# A minibinder for a WbuC family cupin from Victivallis

The target, a WbuC family cupin fold metalloprotein or possibly one domain of it: MKTVDNAKIAELLKEAAASPRRRTHFNLHESTDDPTNRLLVVCQPDTVIAPHRHMTKWELFTILEGKIAAYTYDDDGNVQEKVILGEDAKIVEIPAAVWHNFVALTPACAMEVKYGPYAPLTAEEKAPFTGVLPE

The starting minibinder, 69 residues long: NYGGGVETEEQKPMRKILKRIARKIMPVIVAEYRREKGVPMTPKEYRKMFRVVFAVLKDEFLYPNEPAV

Here is the predicted structure of the unmutated complex.
């Protein structure tokens, strides 16, 4: 049995706040070749997550602490959908091949579950547009 | 946890180089923004764009093995 308690989330939030990247993660999966990626994503209101897509991978993104705005985009970079996790909803599913990013509205921790083994983003998976940026 | 905490000796010089590269890219972006939008980029828009350019460079060259969200 592997658990994440409130003390661990608080530790990760401190780590993200101290990070030059303004984010951290904590893997629940045992290795990068696990068929289902399971991790905590922890970020700050000024964290930049550039728009991207996963051509073959769906993902679930579940808020555990704070608030995160989730955005999807069309191919021209227009916002298609917006949901505030921790306010409008607790969970969002992003289908494969959908352009998306996240903007934290507070210090925030979310659980991500993603199909397939870890793979770095390809050039095709990196958006040619900016998307919504942190304020 | 990797890449999220304290910078290594190699990461500190690379971060400085990437910030300089971001600053050199910005004039091209500013010119293209004016051409496409018909108005100059505001200082607020400039700061937001710089953060994105710098973040993208860092993800590419400092944190290539960090998970994408």
């Amino acid at each position: 049995m592997k658990t994440v308690d409130n003390a661990k989330i608080a530790e990760l939030l401190k780590e993200a706040a101290a990070s030059p990247r303004r984010r951290t993660h904590f893997n629940l999966h045992e290795s990068t070749d696990d068929p289902t990626n399971r991790l905590l994503v922890v970020c700050q209101p000024d964290t930049v997550i550039a728009p991207h897509r996963h051509m073959t991978k769906w993902e679930l993104f579940t808020i555990l602490e704070g608030k995160i705005a989730a955005y999807t985009y069309d191919d021209d970079g227009n916002v298609q959908e917006k949901v505030i996790l921790g306010e409008d909803a607790k969970i969002v599913e992003i289908p494969a091949a959908v352009w998306h990013n996240f903007v934290a509205l507070t210090p925030a921790c979310a659980m991500e579950v993603k199909y397939g083994p870890y793979a770095p983003l390809t050039a095709e998976e990196k958006a040619p547009f900016t998307g919504v940026l942190p304020e | 946890n990797y890449g999220g905490g304290v910078e290594t000796e190699e990461q500190k010089p690379m971060r400085k180089i990437l910030k300089r590269i971001a600053r050199k890219i910005m004039p091209v972006i500013v010119a293209e923004y004016r051409r496409e939008k018909g108005v100059p980029m505001t200082p607020k828009e400039y700061r937001k764009m710089f953060r994105v350019v710098f973040a993208v460079l860092k993800d590419e060259f400092l944190y290539p093995n960090e998970p994408a969200v």

The site spans the target's N-terminal helix, a loop carrying Pro20 and Arg21, several strands, and the loops running out to Glu135. All structures here are modeled, and every effect on binding is a prediction, not a measurement. Each variant is built on the best design so far, the incumbent, and compared with it. The starting design has no reliable pose on the target.

## The chain ends and binder position 58

The first variant swaps asparagine 1 to arginine, tyrosine 63 to aspartate and valine 69 to asparagine. Predicted affinity declines from the starting design. Neither sequence docks convincingly, so contacts cannot explain the difference.

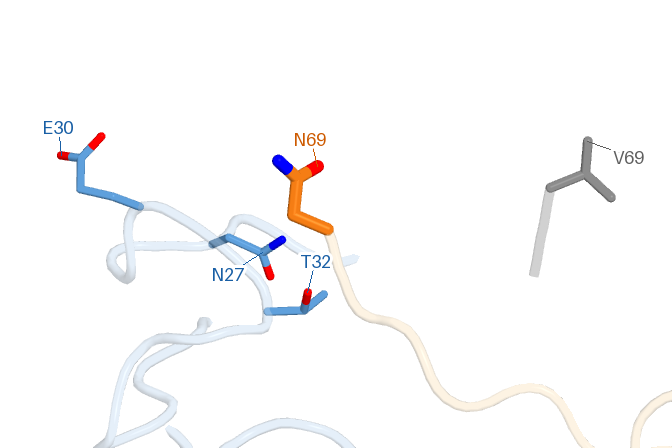
Valine 69 to asparagine near target Asn27, Glu30 and Thr32, with the old binder laid onto the new pose, the old side chain gray, the new one orange and target residues blue. Throughout, dashed lines are the polar contacts of just the one model drawn; the text goes by what most predictions agree on, which may be fewer bonds.

With lysine 58 to methionine, the binder is predicted to bind more strongly and becomes the incumbent. A credible pose appears, with Met58, in the binder's second helix, resting against target Pro20 and Arg21. The likely reason is that a flexible nonpolar chain suits the proline ring and the arginine's aliphatic stem, where lysine would put one positive charge beside another.

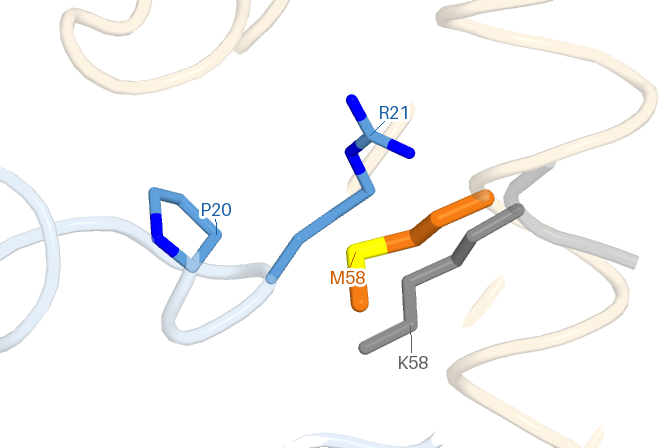
Lysine 58 to methionine, with target Pro20 and Arg21.

After methionine 58 to isoleucine and proline 67 to phenylalanine, modeled binding deteriorates sharply. The pose becomes uncertain again, so neither the Met58 contacts nor those of binder Pro67, which lay on target His25 and Leu39 and made a backbone hydrogen bond to Arg23, can be relied on. Either swap could be responsible.

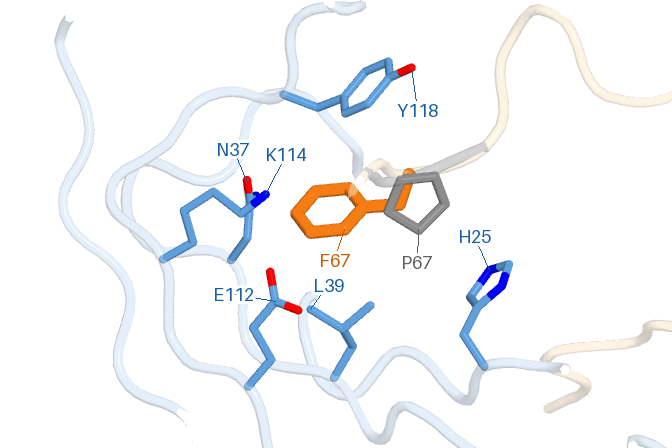
Proline 67 to phenylalanine, with target residues including His25, Leu39 and Tyr118.

Glycine 3 to serine, glycine 5 to asparagine and alanine 55 to isoleucine leave predicted affinity about level. Ser3 keeps a backbone hydrogen bond to target Thr24 but loses His25, Asn5 trades Thr24 for Arg21 and Arg23, and Ile55 touches Arg21 as well as Val48. Binder Asn1 also loses its backbone pairing with target Asn27. Gains and losses may cancel, and the swaps are not kept.

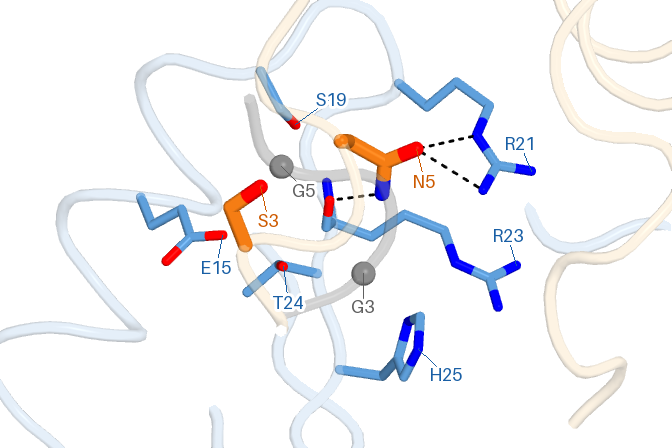
Glycine 5 to asparagine and glycine 3 to serine, with target residues including Arg21, Arg23, Thr24 and His25.

## The second helix and the terminal loops

The variant with lysine 48 to arginine, valine 52 to tyrosine and valine 69 to alanine is expected to bind far more strongly, and all three swaps carry forward. Arg48 keeps the salt bridge to target Glu135 and adds packing on Leu133. Tyr52 lies across target Thr130 and Leu133, where valine touched Val48 and Leu133. Ala69 gives up target Val41 and Phe61 but stays on Ile49 and Phe102, and its backbone now bonds to His52 as well as His100. Nearby, binder Met49 gains target Thr130 and binder Ala68 gains target His52. A broad ring on the helix and a smaller terminal residue may both improve the fit, but the credit cannot be divided.

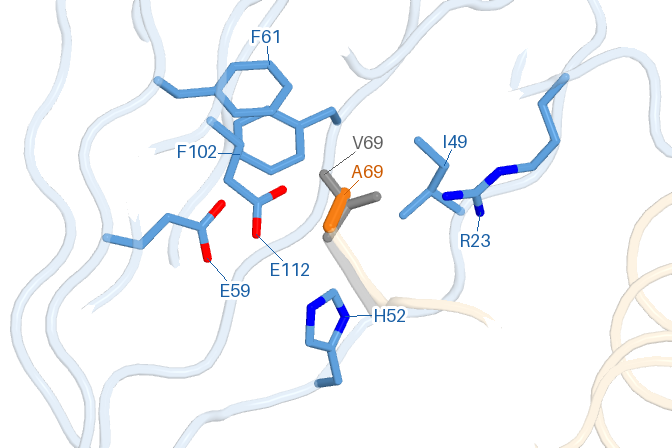
Valine 69 to alanine, with target residues including Ile49, His52, Phe61 and Phe102.

After asparagine 1 to aspartate and lysine 44 to arginine, computed binding remains comparable, and the incumbent stays. Asp1 loses the packing on target Phe26 and the hydrogen bonds to Asn27, while Arg44 preserves the salt bridge to Glu135. The first residue's contacts seem to contribute little.

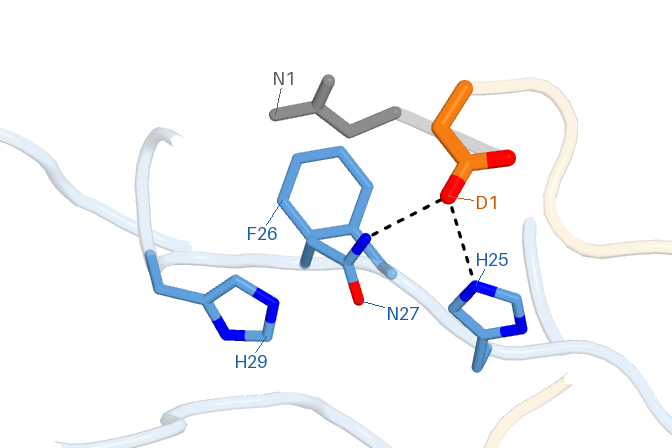
Asparagine 1 to aspartate, with target His25, Phe26, Asn27 and His29.

Arginine 48 back to lysine, with glutamate 66 to aspartate, improves predicted affinity and gives a new incumbent. Lys48 makes the same contacts as arginine. Glu66 hydrogen-bonded to target His25, whereas the shorter Asp66 nestles against His25 and Arg21 and forms a salt bridge with the latter, keeping its backbone bond to Tyr118. That charge pair is a plausible explanation, though the swaps are not separated.

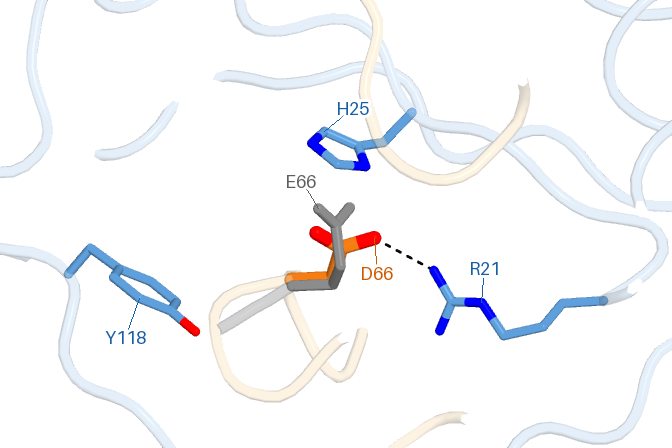
Glutamate 66 to aspartate, with target Arg21, His25 and Tyr118.

With arginine 15 to glycine and aspartate 59 to tyrosine, the binder is predicted to bind far less strongly. Position 15, in the first helix, loses target Pro20, and Tyr59 only grazes Arg21, where aspartate formed a salt bridge. Binder Met58 also slips off Pro20, and Asp66 off His25. Glycine may additionally destabilize the helix, so there are several possible causes.

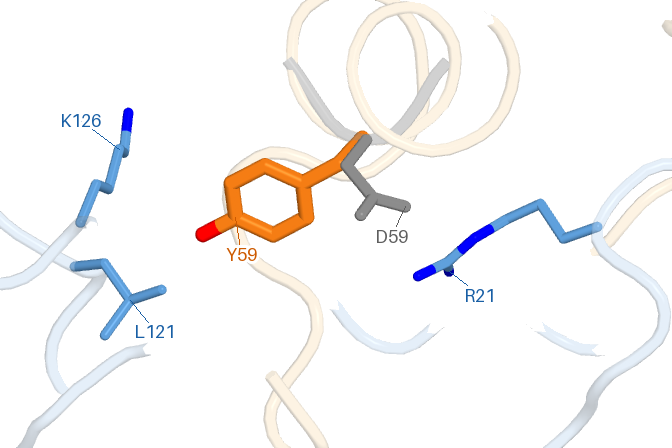
Aspartate 59 to tyrosine, with target Arg21, Leu121 and Lys126.

After tyrosine 52 to arginine alone, modeled binding deteriorates greatly. In the incumbent the ring covers target Val48, Thr130 and Leu133; with arginine, no dependable pose remains. This largely nonpolar patch probably suits an aromatic face much better than a flexible, charged side chain.

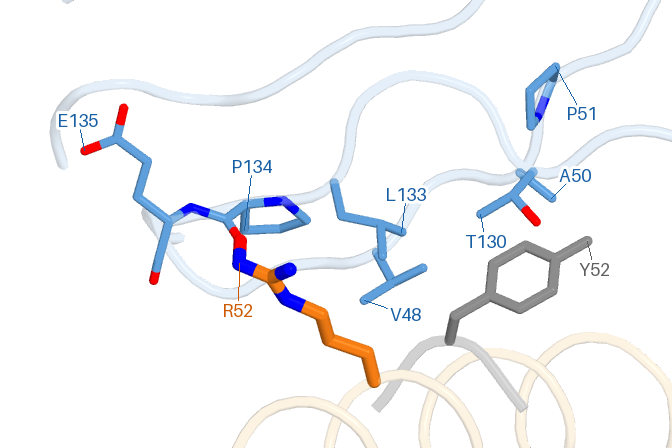
Tyrosine 52 to arginine, with target residues including Val48, Thr130 and Leu133.

## Around the target's Arg21 and His25

Tyrosine 63 to leucine, with aspartate 66 back to glutamate, brings a large decline in predicted affinity. Leu63 still leans on target Arg21, but Glu66 gives up the salt bridge to it and returns to hydrogen-bonding with His25. This again suggests that the length of the acid matters, although the missing aromatic ring may share the cost.

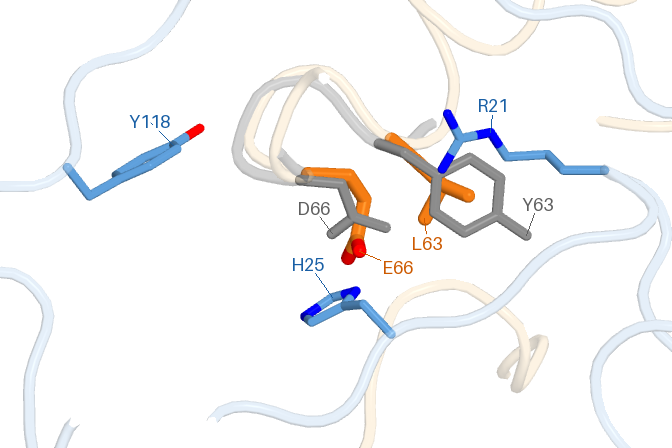
Aspartate 66 to glutamate and tyrosine 63 to leucine, with target Arg21, His25 and Tyr118.

The variant with glycine 3 to alanine, valine 6 to leucine and methionine 58 to threonine is expected to bind less strongly. None of the new residues holds a steady contact. Position 3 loses its backbone bonds to target Thr24 and His25, position 6 leaves Glu15, and position 58 leaves Pro20 and Arg21. The N-terminal loop seems to pull away, and threonine may be too short to replace methionine.

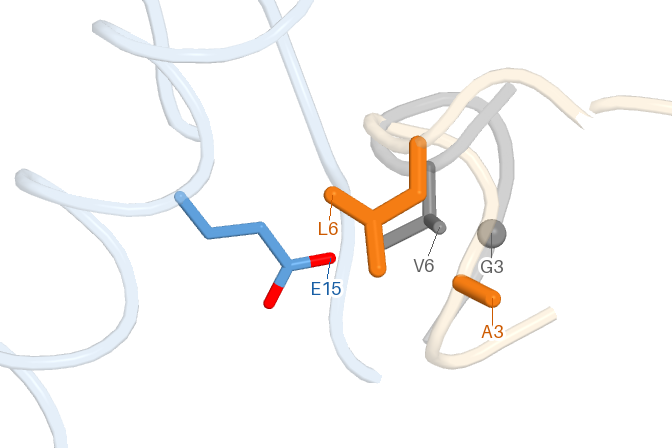
Glycine 3 to alanine and valine 6 to leucine near target Glu15, with the old binder laid onto the new pose.

After glycine 4 to alanine, methionine 49 to isoleucine and tyrosine 63 to arginine, computed binding falls steeply. Ala4 gains packing on target His25, but Ile49 loses Thr130 and Arg63 no longer sits on Arg21, perhaps because the like charges repel. Binder Asp66 also loses its packing on His25, which Ala4 may crowd.

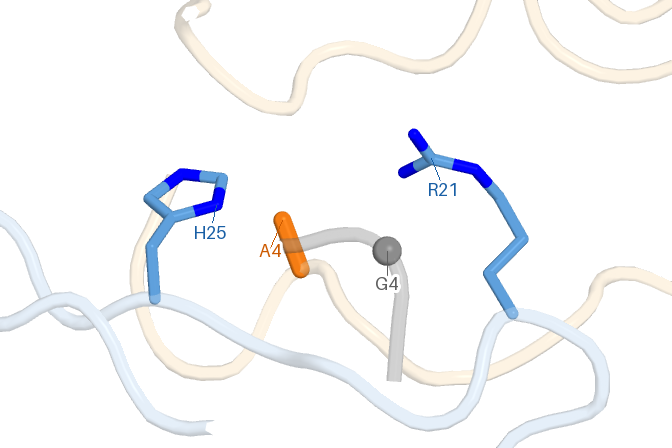
Glycine 4 to alanine, with target Arg21 and His25.

Methionine 58 to serine and proline 64 to glycine lower predicted affinity. Serine makes no lasting contact where methionine met target Pro20 and Arg21. Position 64 hardly meets the target in either form, but glycine may loosen the tail: binder Asn65 shifts from target Tyr118 to Leu121 and Lys126.

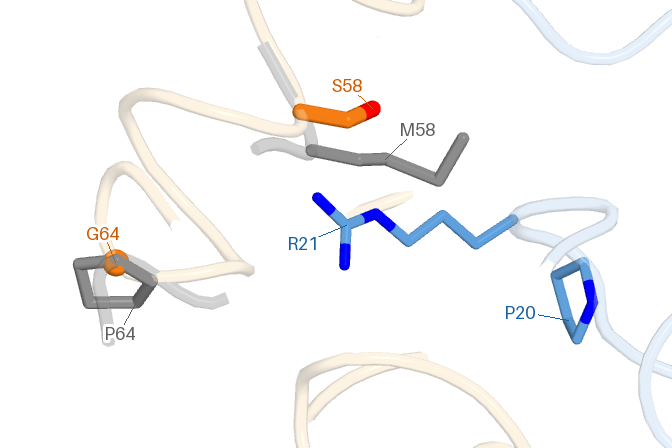
Methionine 58 to serine and proline 64 to glycine, with target Pro20 and Arg21.

With arginine 51 to lysine, methionine 58 to tyrosine and alanine 69 to phenylalanine, the binder is predicted to bind much less strongly. Lys51 loses the hydrogen bond to the backbone of target Glu135, while Tyr58 keeps Pro20 and Arg21. Phe69 adds target Arg23, Phe61 and Glu112 to its partners, but binder Pro67 loses its bond to Arg23 and Asp66 leaves His25. The bulky ring may gain its contacts by displacing the rest of the tail.

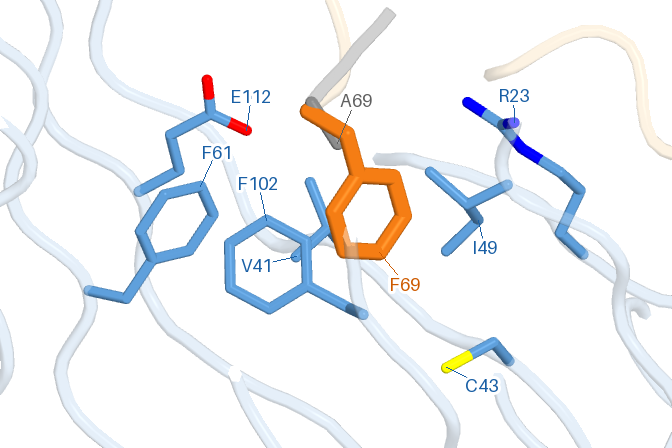
Alanine 69 to phenylalanine, with target residues including Arg23, Val41, Ile49, Phe61 and Phe102.

## Charges and packing along the second helix

After lysine 44 to glutamate, modeled binding remains comparable, and the swap is not kept. A salt bridge with target Glu135 becomes a close approach of like charges, while binder Lys48 gains packing on that glutamate. The pair at position 44 is probably peripheral, with Lys48 still supplying a positive partner.

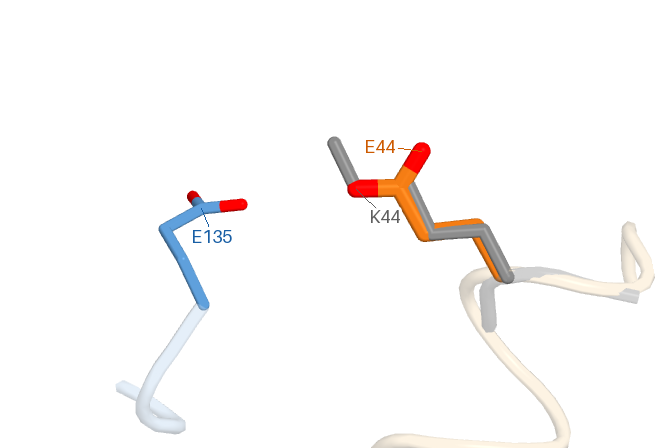
Lysine 44 to glutamate, with target Glu135.

Glutamate 60 to valine makes no clear difference to predicted affinity, so the incumbent stays. The packing and salt bridge with target Lys126 dwindle to a glancing touch. Exposed ion pairs often add little because water competes for both charges, which may apply here.

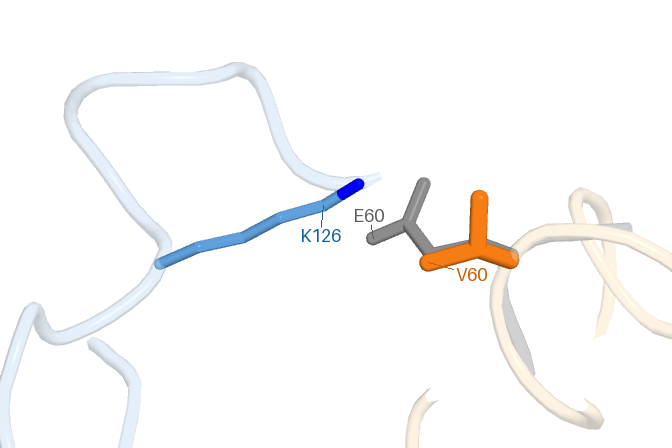
Glutamate 60 to valine, with target Lys126.

The variant with asparagine 1 to isoleucine, aspartate 59 to glutamate and tyrosine 63 to phenylalanine is expected to bind less strongly. Ile1 leaves the target, and Phe63 keeps the contact with target Arg21. The new glutamate retains the charge but loses the salt bridge to Arg21, and binder Asp66 comes off His25. Since position 1 earlier lost contacts at no evident cost, the geometry around Arg21 is the likelier cause.

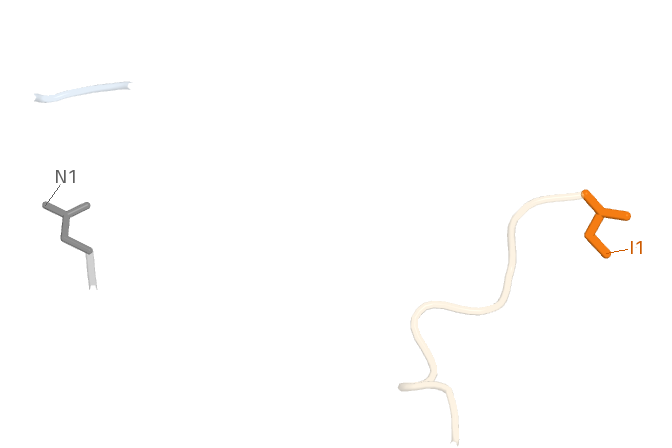
Asparagine 1 to isoleucine, with the old binder laid onto the new pose and no target residue close enough to draw.

After tyrosine 52 to alanine, methionine 58 to glutamine and alanine 69 to valine, computed binding deteriorates. Ala52 keeps only target Leu133, and polar Gln58 merely brushes Pro20 and Arg21. Val69 regains target Phe61, but binder Ala68 loses target His52 and Met49 loses Thr130. Thinner nonpolar packing along the helix is a reasonable explanation.

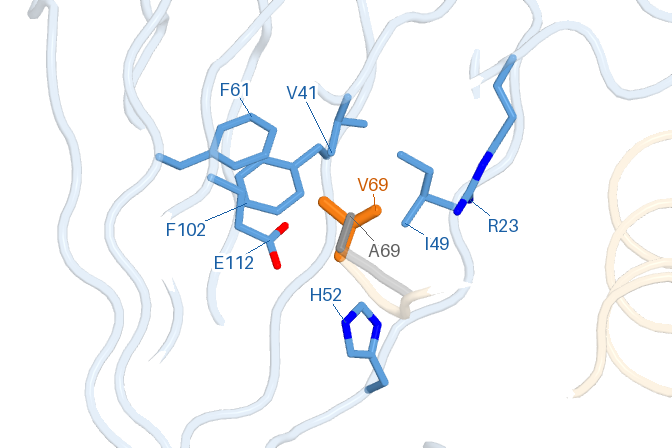
Alanine 69 to valine, with target residues including Val41, Ile49, His52, Phe61 and Phe102.

Alanine 55 to histidine and aspartate 59 to glycine reduce predicted affinity. His55 adds target Arg21 to its contact with Val48, but Gly59 cannot form the salt bridge to Arg21. Binder Asn65 and Asp66 also lose their backbone bonds to target Tyr118, suggesting that changes here spread into the tail.

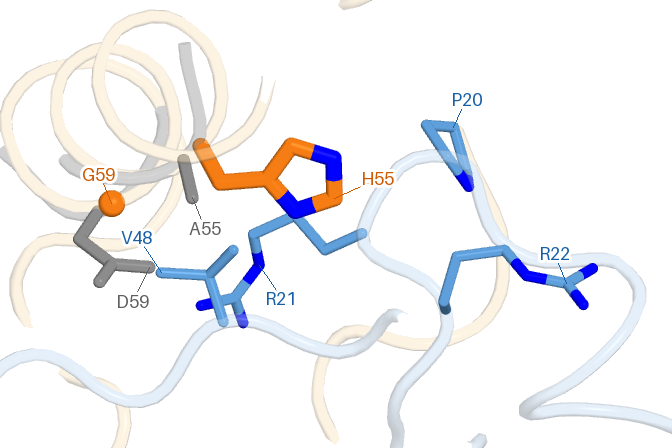
Alanine 55 to histidine and aspartate 59 to glycine, with target Pro20, Arg21, Arg22 and Val48.

## The resulting design

The best design overall comes from arginine 48 to lysine with glutamate 66 to aspartate. It differs from the start at Tyr52, Met58, Asp66 and Ala69, has a confidently modeled interface, and is predicted to bind far more strongly.

Its sequence: NYGGGVETEEQKPMRKILKRIARKIMPVIVAEYRREKGVPMTPKEYRKMFRYVFAVLMDEFLYPNDPAA

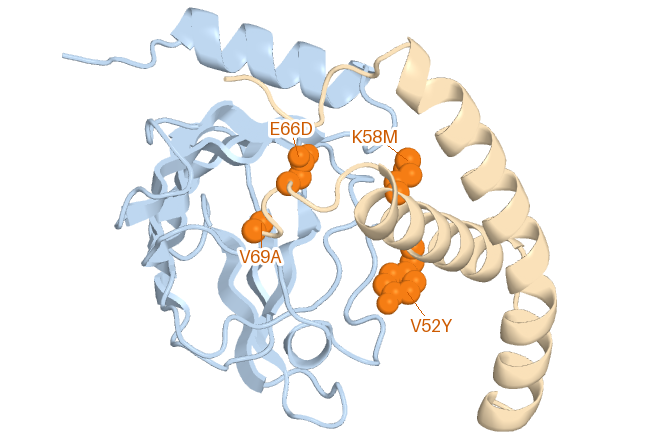
The whole final complex, with the target pale blue, the binder pale orange and side chains that differ from the start as orange spheres.

## What this target wants

The predictions favor a flexible nonpolar methionine at binder position 58, against target Pro20 and Arg21, and a tyrosine at 52, over Val48, Thr130 and Leu133. These have the firmest support, since single swaps show lysine at 58 and arginine at 52 to be poorer choices.

Evidence from combined swaps also favors surrounding target Arg21 with short acids at binder positions 59 and 66 and an aromatic ring at 63. Every variant that removes or lengthens either aspartate fares worse. In the tail, the models favor Pro67 against target His25 and Leu39, and a small residue at 69 whose backbone reaches His52 and His100.

The side chains at binder positions 1, 44 and 60 appear to have room for change. The predictions argue against positive charge at 52, 58 or 63, short polar residues at 58, and bulk at 69, even when that bulk brings extra contacts.